User: How can a helical minibinder grip a site made largely of loops, where charged side chains lie among aromatic ones? My target is a bacterial YHS domain-containing protein.

Target sequence: MRLLSFILLALFTISITAQKTDYNLKKGYVAEGFDVTEYFNNKAIEGNKEFTTTYDGAKFKFASETNLQAFIKTPEKFVPQYGGYCAYAIADKGKKVSIDPETFEIRDGKLYLFYNSWGVNTLEKWNEEGAATLKKKADIEWKTVRNKH

Starting binder: QSERDLAKRRRSKRLKKKSREVYQRDPEYFAENFDEIIDELVEADGEFTDPEEIKDLKEDIRQDEEQYELFMELQ

Co-folded model of the target and the binder:
């Protein structure tokens, strides 16, 4: 009886850990502390430490109380795809690469973030190589690497 | 507040660009002498006065290099 209870508890713990999304955290926040709701207004705006929340174990920062409440109401609408890792890199072998919080795209109502440094702009590569095709590939690759290792 | 945040962001970008130039000339020398190189760049710039900002800048520069190397492995 106690051995079965320990096994059930261990399996439950493993299952919960395996379902957690790996978020790209920089400076302690998703999107480097930029307000994920403002991207849907086509703006890259840094959040304020007064307006923060935790969702799915990751911290988010917002520019206003209004934006914070909008996020809390429907967080799935605003959370960046692929944990906030570079969408182009995920599409290319599932690599978890950090991003420039000012390099983004809203596509089909979803937020995508991109690496843009050292003279390499992966949003440009994404569009040049075919964003719709790469999005399908990234969706497949993400299922493989979504969980934290 | 807003102007202070913008100034901080601008000088961080300026230092990261300069550090990339030093790295590209001699990556091994850069890796072996990181703290001295960044301290010299910060001193020459003249606009850094907060030790915590300099500490955060060094971490940011190390992450910037690591992410570049990781991305180049995808090529």
């Amino acid at each position: 009886m106690r051995l079965l209870s320990f096994i059930l508890l261990a399996l439950f713990t493993i299952s919960i850990t395996a379902q957690k999304t790996d978020y790209n955290l920089k400076k302690g926040y998703v999107a480097e502390g930029f307000d994920v709701t403002e991207y849907f207004n086509n703006k890259a705006i840094e959040g304020n430490k007064e307006f923060t929340t935790t969702y799915d174990g990751a911290k988010f920062k917002f520019a206003s109380e209004t934006n914070l409440q909008a996020f809390i109401k429907t967080p799935e609408k605003f959370v960046p795809q692929y944990g906030g890792y570079c969408a182009y890199a995920i599409a290319d072998k599932g690599k978890k690469v950090s991003i420039d919080p000012e390099t983004f795209e809203i596509r089909d109502g979803k937020l995508y973030l991109f690496y843009n440094s050292w003279g390499v702009n992966t949003l440009e590569k994404w569009n040049e190589e075919g964003a719709a095709t790469l999005k399908k590939k990234a969706d497949i690759e993400w299922k493989t690497v979504r969980n934290k290792h | 507040q807003s102007e202070r945040d913008l100034a901080k962001r601008r000088r961080s970008k300026r230092l990261k660009k300069k550090s990339r130039e030093v790295y590209q000339r001699d990556p091994e020398y850069f890796a072996e002498n990181f703290d001295e190189i960044i301290d010299e760049l910060v001193e020459a710039d003249g606009e850094f006065t907060d030790p915590e900002e300099i500490k955060d800048l060094k971490e940011d520069i190390r992450q910037d290099e690591e992410q570049y190397e990781l991305f180049m492995e995808l090529q």

Reply: It has to cover nonpolar surface while giving nearby polar groups partners to replace the water they lose. The starting binder approaches with its first and third helices, and is our reference until a variant outranks it. All structures and binding effects here are a prediction model's plausible estimates, not measurements.

User: What happens in the first round, with E65R, L70R and L74I?

Reply: Together they are predicted to be neutral, so the reference stays. Binder position 70 trades packing against target Val97 for a hydrogen bond to the Lys96 backbone. Position 74 keeps target Lys95 but loses Ala89, and position 65 still only grazes target Trp118. Gains and losses could be cancelling.

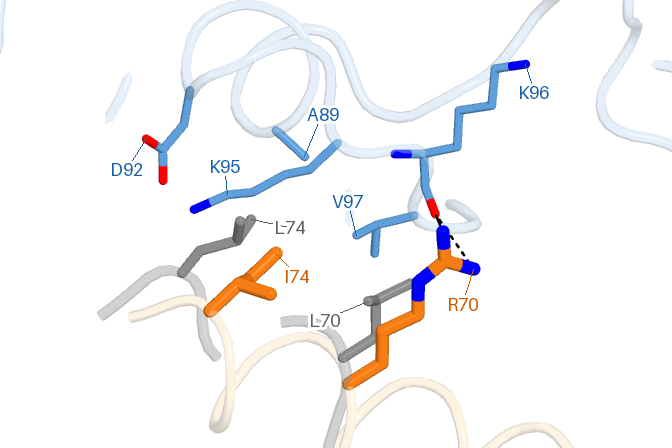
L74I and L70R near target Ala89, Lys95, Lys96 and Val97, with old side chains gray, new ones orange and target residues blue. These views use one predicted model apiece and draw its polar contacts as dashes; the description keeps to bonds found in a majority of the models.

User: What about R9P?

Reply: Predicted affinity decreases. In the binder's first helix, Arg9 forms a salt bridge with target Glu46. Proline removes the charge and tends to disrupt helices, though its own placement is too uncertain to interpret.

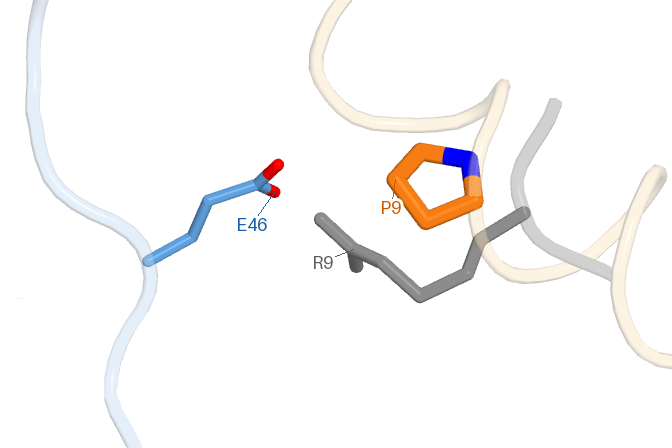
R9P beside target Glu46.

User: And R9H?

Reply: Predicted binding is weaker, so Arg9 stays. Histidine cannot be placed reliably either. It is shorter than arginine and mostly uncharged, suggesting that both replacements miss a long, positive side chain.

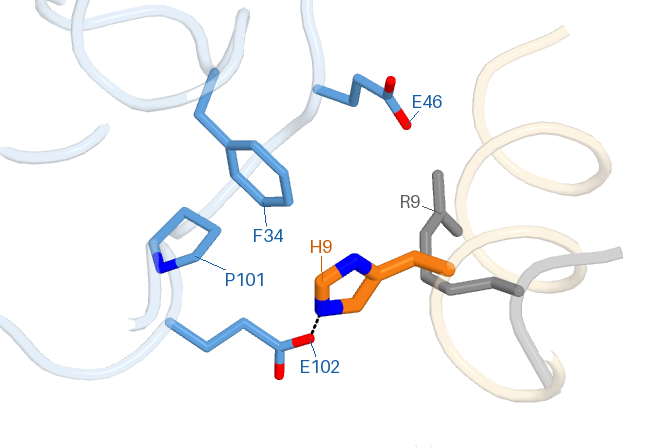
R9H with target Phe34, Glu46, Pro101 and Glu102.

User: What does Q67D do in the third helix?

Reply: Predicted affinity increases greatly, making this the reference. Binder Gln67 already hydrogen-bonds to the backbone of target Ser98. Asp67 keeps that bond, adds one to the serine's side chain, and nestles against target Val97 and Tyr115. A short carboxylate seems well matched to this loop's donors, although contacts around target Trp118 also rearrange.

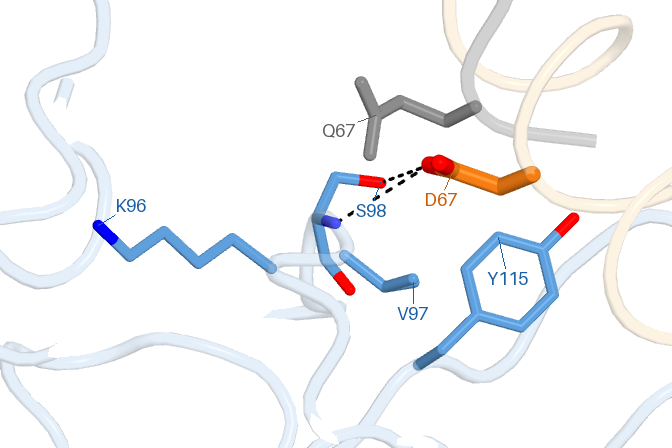
Q67D with target Val97, Ser98 and Tyr115.

User: How does D56A fare on that background?

Reply: It is predicted to be strongly deleterious and is dropped. Binder Asp56 only brushes target Lys27, and alanine has no consistent partner. Losing a negative charge near lysine may matter, but so light a contact doesn't explain the size of the effect.

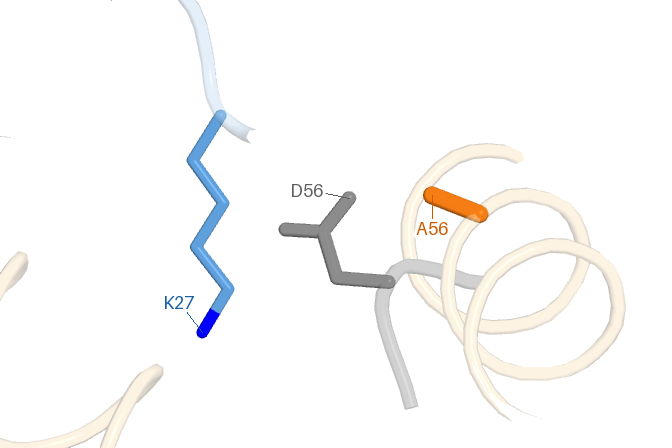
D56A beside target Lys27.

User: What comes of R20S?

Reply: Predicted binding is stronger, and the mutation is carried forward. In the binder's first helix, Arg20 lies against target Trp118 and hydrogen-bonds to its backbone. Serine keeps the packing without that bond, so a long, positive side chain appears unnecessary here. The contacts leave the gain itself unexplained.

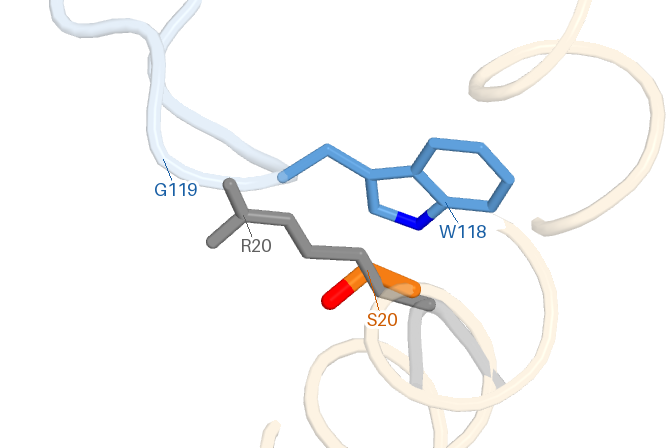
R20S with target Trp118 and Gly119.

User: And L74W, near the binder's C-terminus?

Reply: Predicted affinity is about unchanged, and the reference stands. Binder Leu74 has no persistent contact by now, whereas tryptophan reaches target Tyr88, Asp92 and Lys93. Extra contact at a helix end, which often frays, may be worth little.

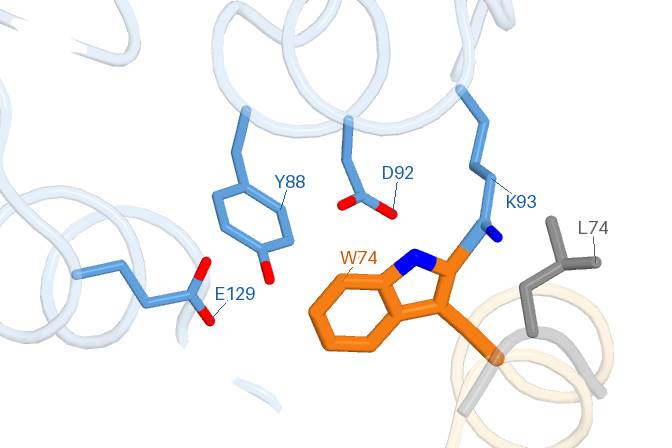
L74W with target Tyr88, Asp92 and Lys93.

User: What about L70G?

Reply: Predicted binding weakens, so leucine is retained. Binder Leu70 rests against target Lys95, which glycine hardly reaches. Lysine's hydrocarbon stem offers a packing surface, and glycine probably sacrifices both that packing and some helix stability.

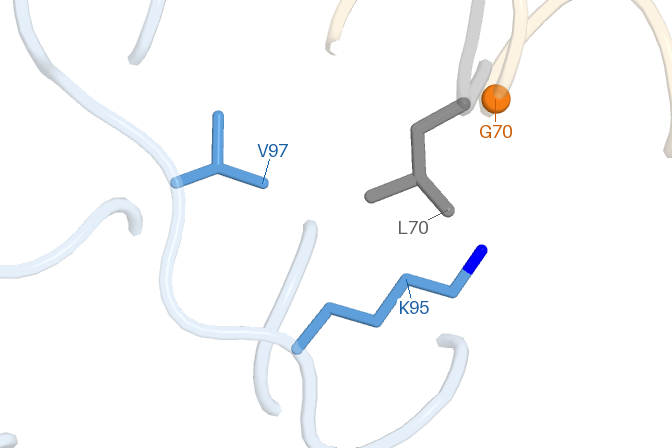
L70G with target Lys95 and Val97.

User: Suppose a round combines D64L, D67Y and L74Y.

Reply: The combination is predicted to be deleterious and is set aside. Binder Leu64 touches target Tyr115 and Ser117 but cannot make aspartate's hydrogen bonds to them. Binder Tyr67 keeps the bond to target Ser98's backbone but loses the one to its side chain, while position 74 just skims target Lys93. The salt bridge from binder Asp56 to target Lys27, present in the reference, also disappears. Lost polar pairing is a plausible cause, but no single mutation can be blamed.

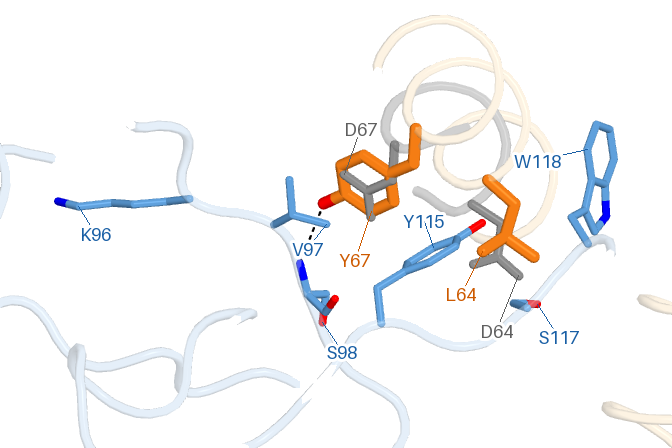
D67Y and D64L with target Ser98, Tyr115, Ser117 and Trp118.

User: What does D5Y do?

Reply: It is predicted to be neutral and isn't kept. Binder Asp5 sits near target Glu46, a like charge. Tyrosine instead meets target Phe34 and hydrogen-bonds to Glu102. However, binder Arg9 and Lys13 lose their salt bridges to target Glu46 and Glu102, respectively, perhaps offsetting the relief.

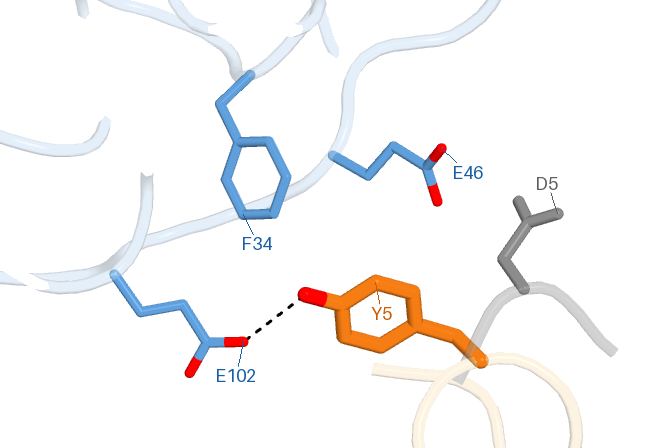
D5Y with target Phe34, Glu46 and Glu102.

User: How about F71D?

Reply: Predicted affinity decreases sharply, leaving the reference in place. From the binder's third helix, Phe71 covers a largely nonpolar target patch of Tyr88, Ala89, Val97, Tyr115, Val120 and Thr122. Aspartate gives this up for a salt bridge with target Lys125, apparently poor compensation for the buried hydrophobic surface.

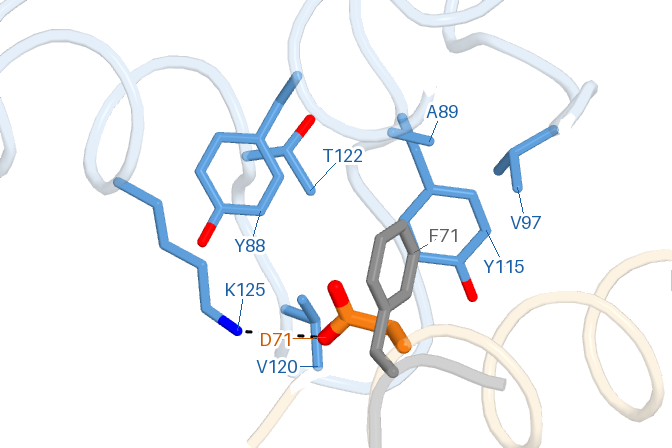
F71D with target Tyr88, Val97, Tyr115, Val120 and Lys125.

User: And F71L?

Reply: This mutation is predicted to be beneficial and joins the reference. Leucine still contacts target Tyr88, Ala89, Tyr115 and Thr122, though no longer Val97 or Val120, and binder Leu70 now reaches Val97. Taken with the aspartate result, this suggests the patch needs a hydrophobic partner but not a ring. Leucine may simply fit more comfortably.

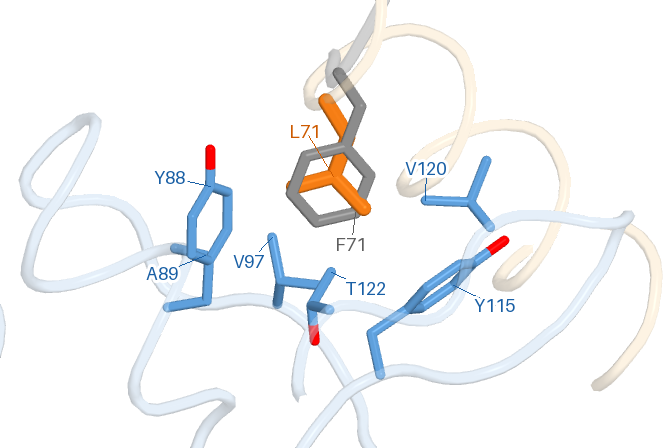
F71L with target Tyr88, Ala89, Tyr115 and Thr122.

User: What happens with D5S, S20F and L70I together?

Reply: Predicted affinity increases, and all three are carried forward. Binder Ser5 replaces the like-charge encounter with a hydrogen bond to target Glu46. Binder Phe20 offers target Trp118 a broader surface than serine did, and binder Ile70 keeps target Lys95 and Val97 while releasing Lys93. Elsewhere, binder Arg9 gains a salt bridge to target Glu102, and binder Ser19 a hydrogen bond to Trp118. Any of these could help, so the credit belongs to the set.

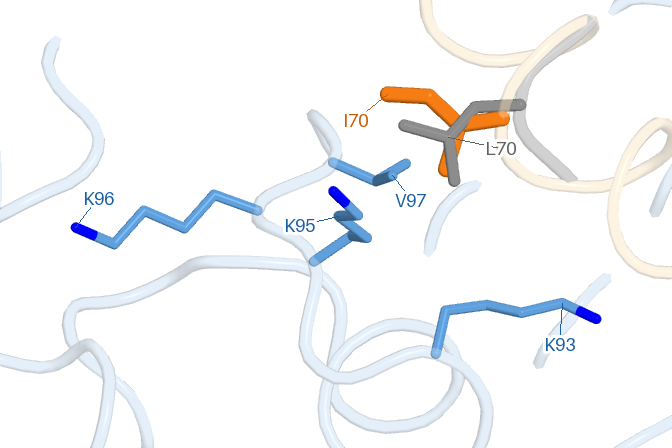
L70I with target Lys93, Lys95, Lys96 and Val97.

User: What about L74N?

Reply: Predicted binding is much the same, so the reference holds. Neither leucine nor asparagine maintains a target contact here. As with tryptophan, the position seems tolerant.

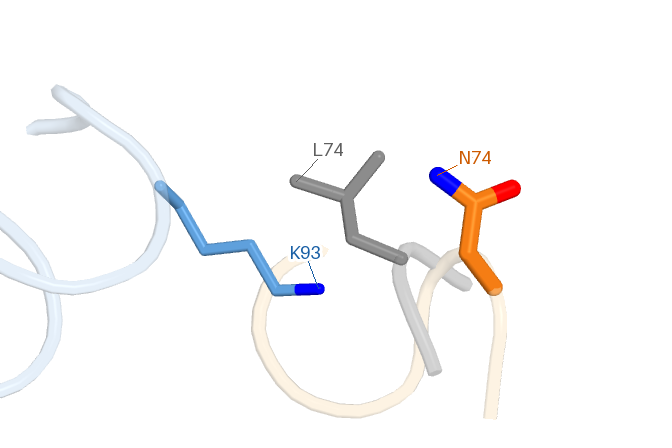
L74N near target Lys93.

User: How does a round with I61F, D64F and D67W turn out?

Reply: Predicted binding is far weaker, and none is kept. Binder Phe61 and Phe64 both lean on target Trp118, while binder Trp67 lies against target Val97, Ser98 and Tyr115. Yet the aspartates' hydrogen bonds to target Ser98, Tyr115 and Ser117 vanish. Aromatic packing may be a poor substitute, though the change at position 61 could also contribute.

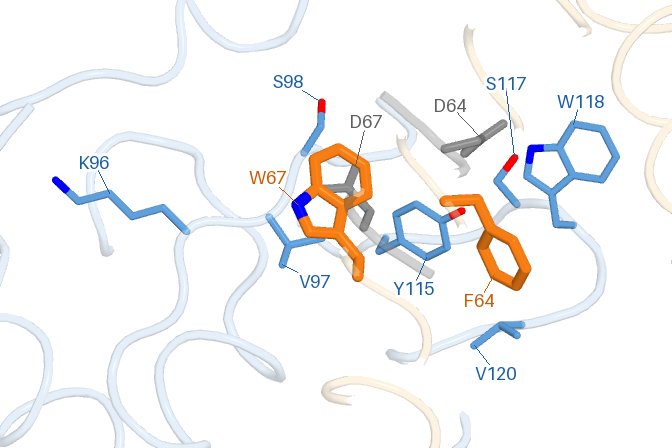
D67W and D64F with target Ser98, Tyr115, Ser117 and Trp118.

User: And I61W alone?

Reply: It is predicted to be strongly deleterious, so isoleucine stays. Both side chains make only glancing contact with target Trp118, but the hydrogen bonds to that residue from binder Ser19 and the Lys16 backbone are lost. The bulky ring may disturb how the binder's helices sit around Trp118.

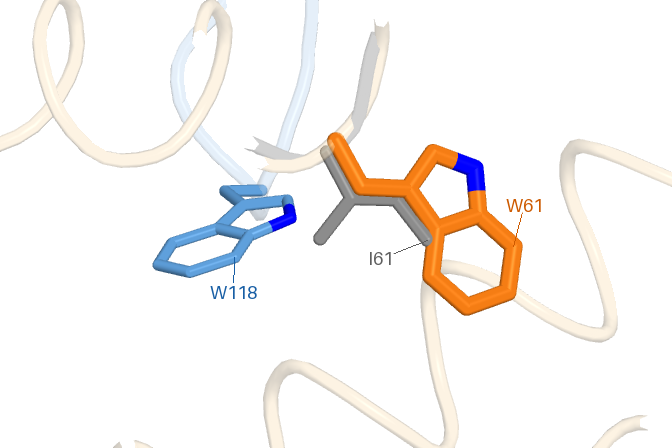
I61W beside target Trp118.

User: Which design ranks best overall?

Reply: The current reference, which differs from the start by D5S, R20F, Q67D, L70I and F71L. Its predicted binding is far stronger than the start's, and its interface is modelled with confidence.

Final binder: QSERSLAKRRRSKRLKKKSFEVYQRDPEYFAENFDEIIDELVEADGEFTDPEEIKDLKEDIRQDEEDYEILMELQ

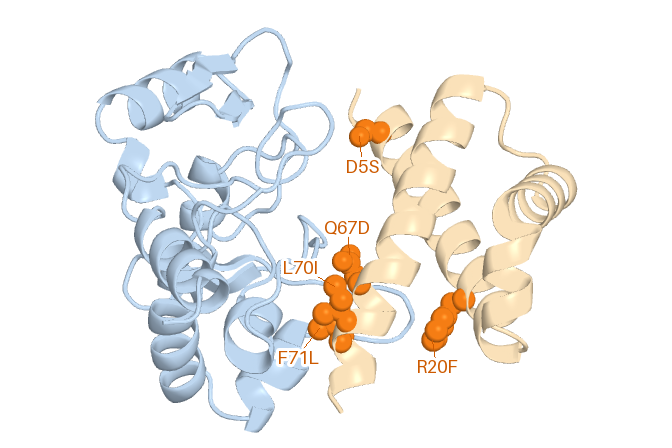
The whole final complex, with the target pale blue, the binder pale orange and side chains that differ from the start as orange spheres.

User: So what does this target want from a binder?

Reply: The predictions favor a third helix that combines short acidic side chains with moderate hydrophobic ones. The clearest cases are binder Asp67, hydrogen-bonded to target Ser98, and binder Leu71, against target Tyr115 and Thr122. They also favor keeping binder Asp56 near target Lys27 and a substantial side chain, such as leucine or isoleucine, at position 70. Binder Asp64 appears to suit target Tyr115 and Ser117, though it changes only in combinations.

On the first helix, they favor Arg9 facing the target's acidic residues. The best design also has serine at position 5, beside target Glu46, and surrounds target Trp118 with binder Ser19, Phe20 and Tyr23. Binder position 74 seems free to vary.

The predictions disfavor aspartate at binder position 71, glycine at 70, alanine at 56, proline or histidine at 9, tryptophan at 61, and combinations that exchange the aspartates at 64 and 67 for larger, less polar side chains.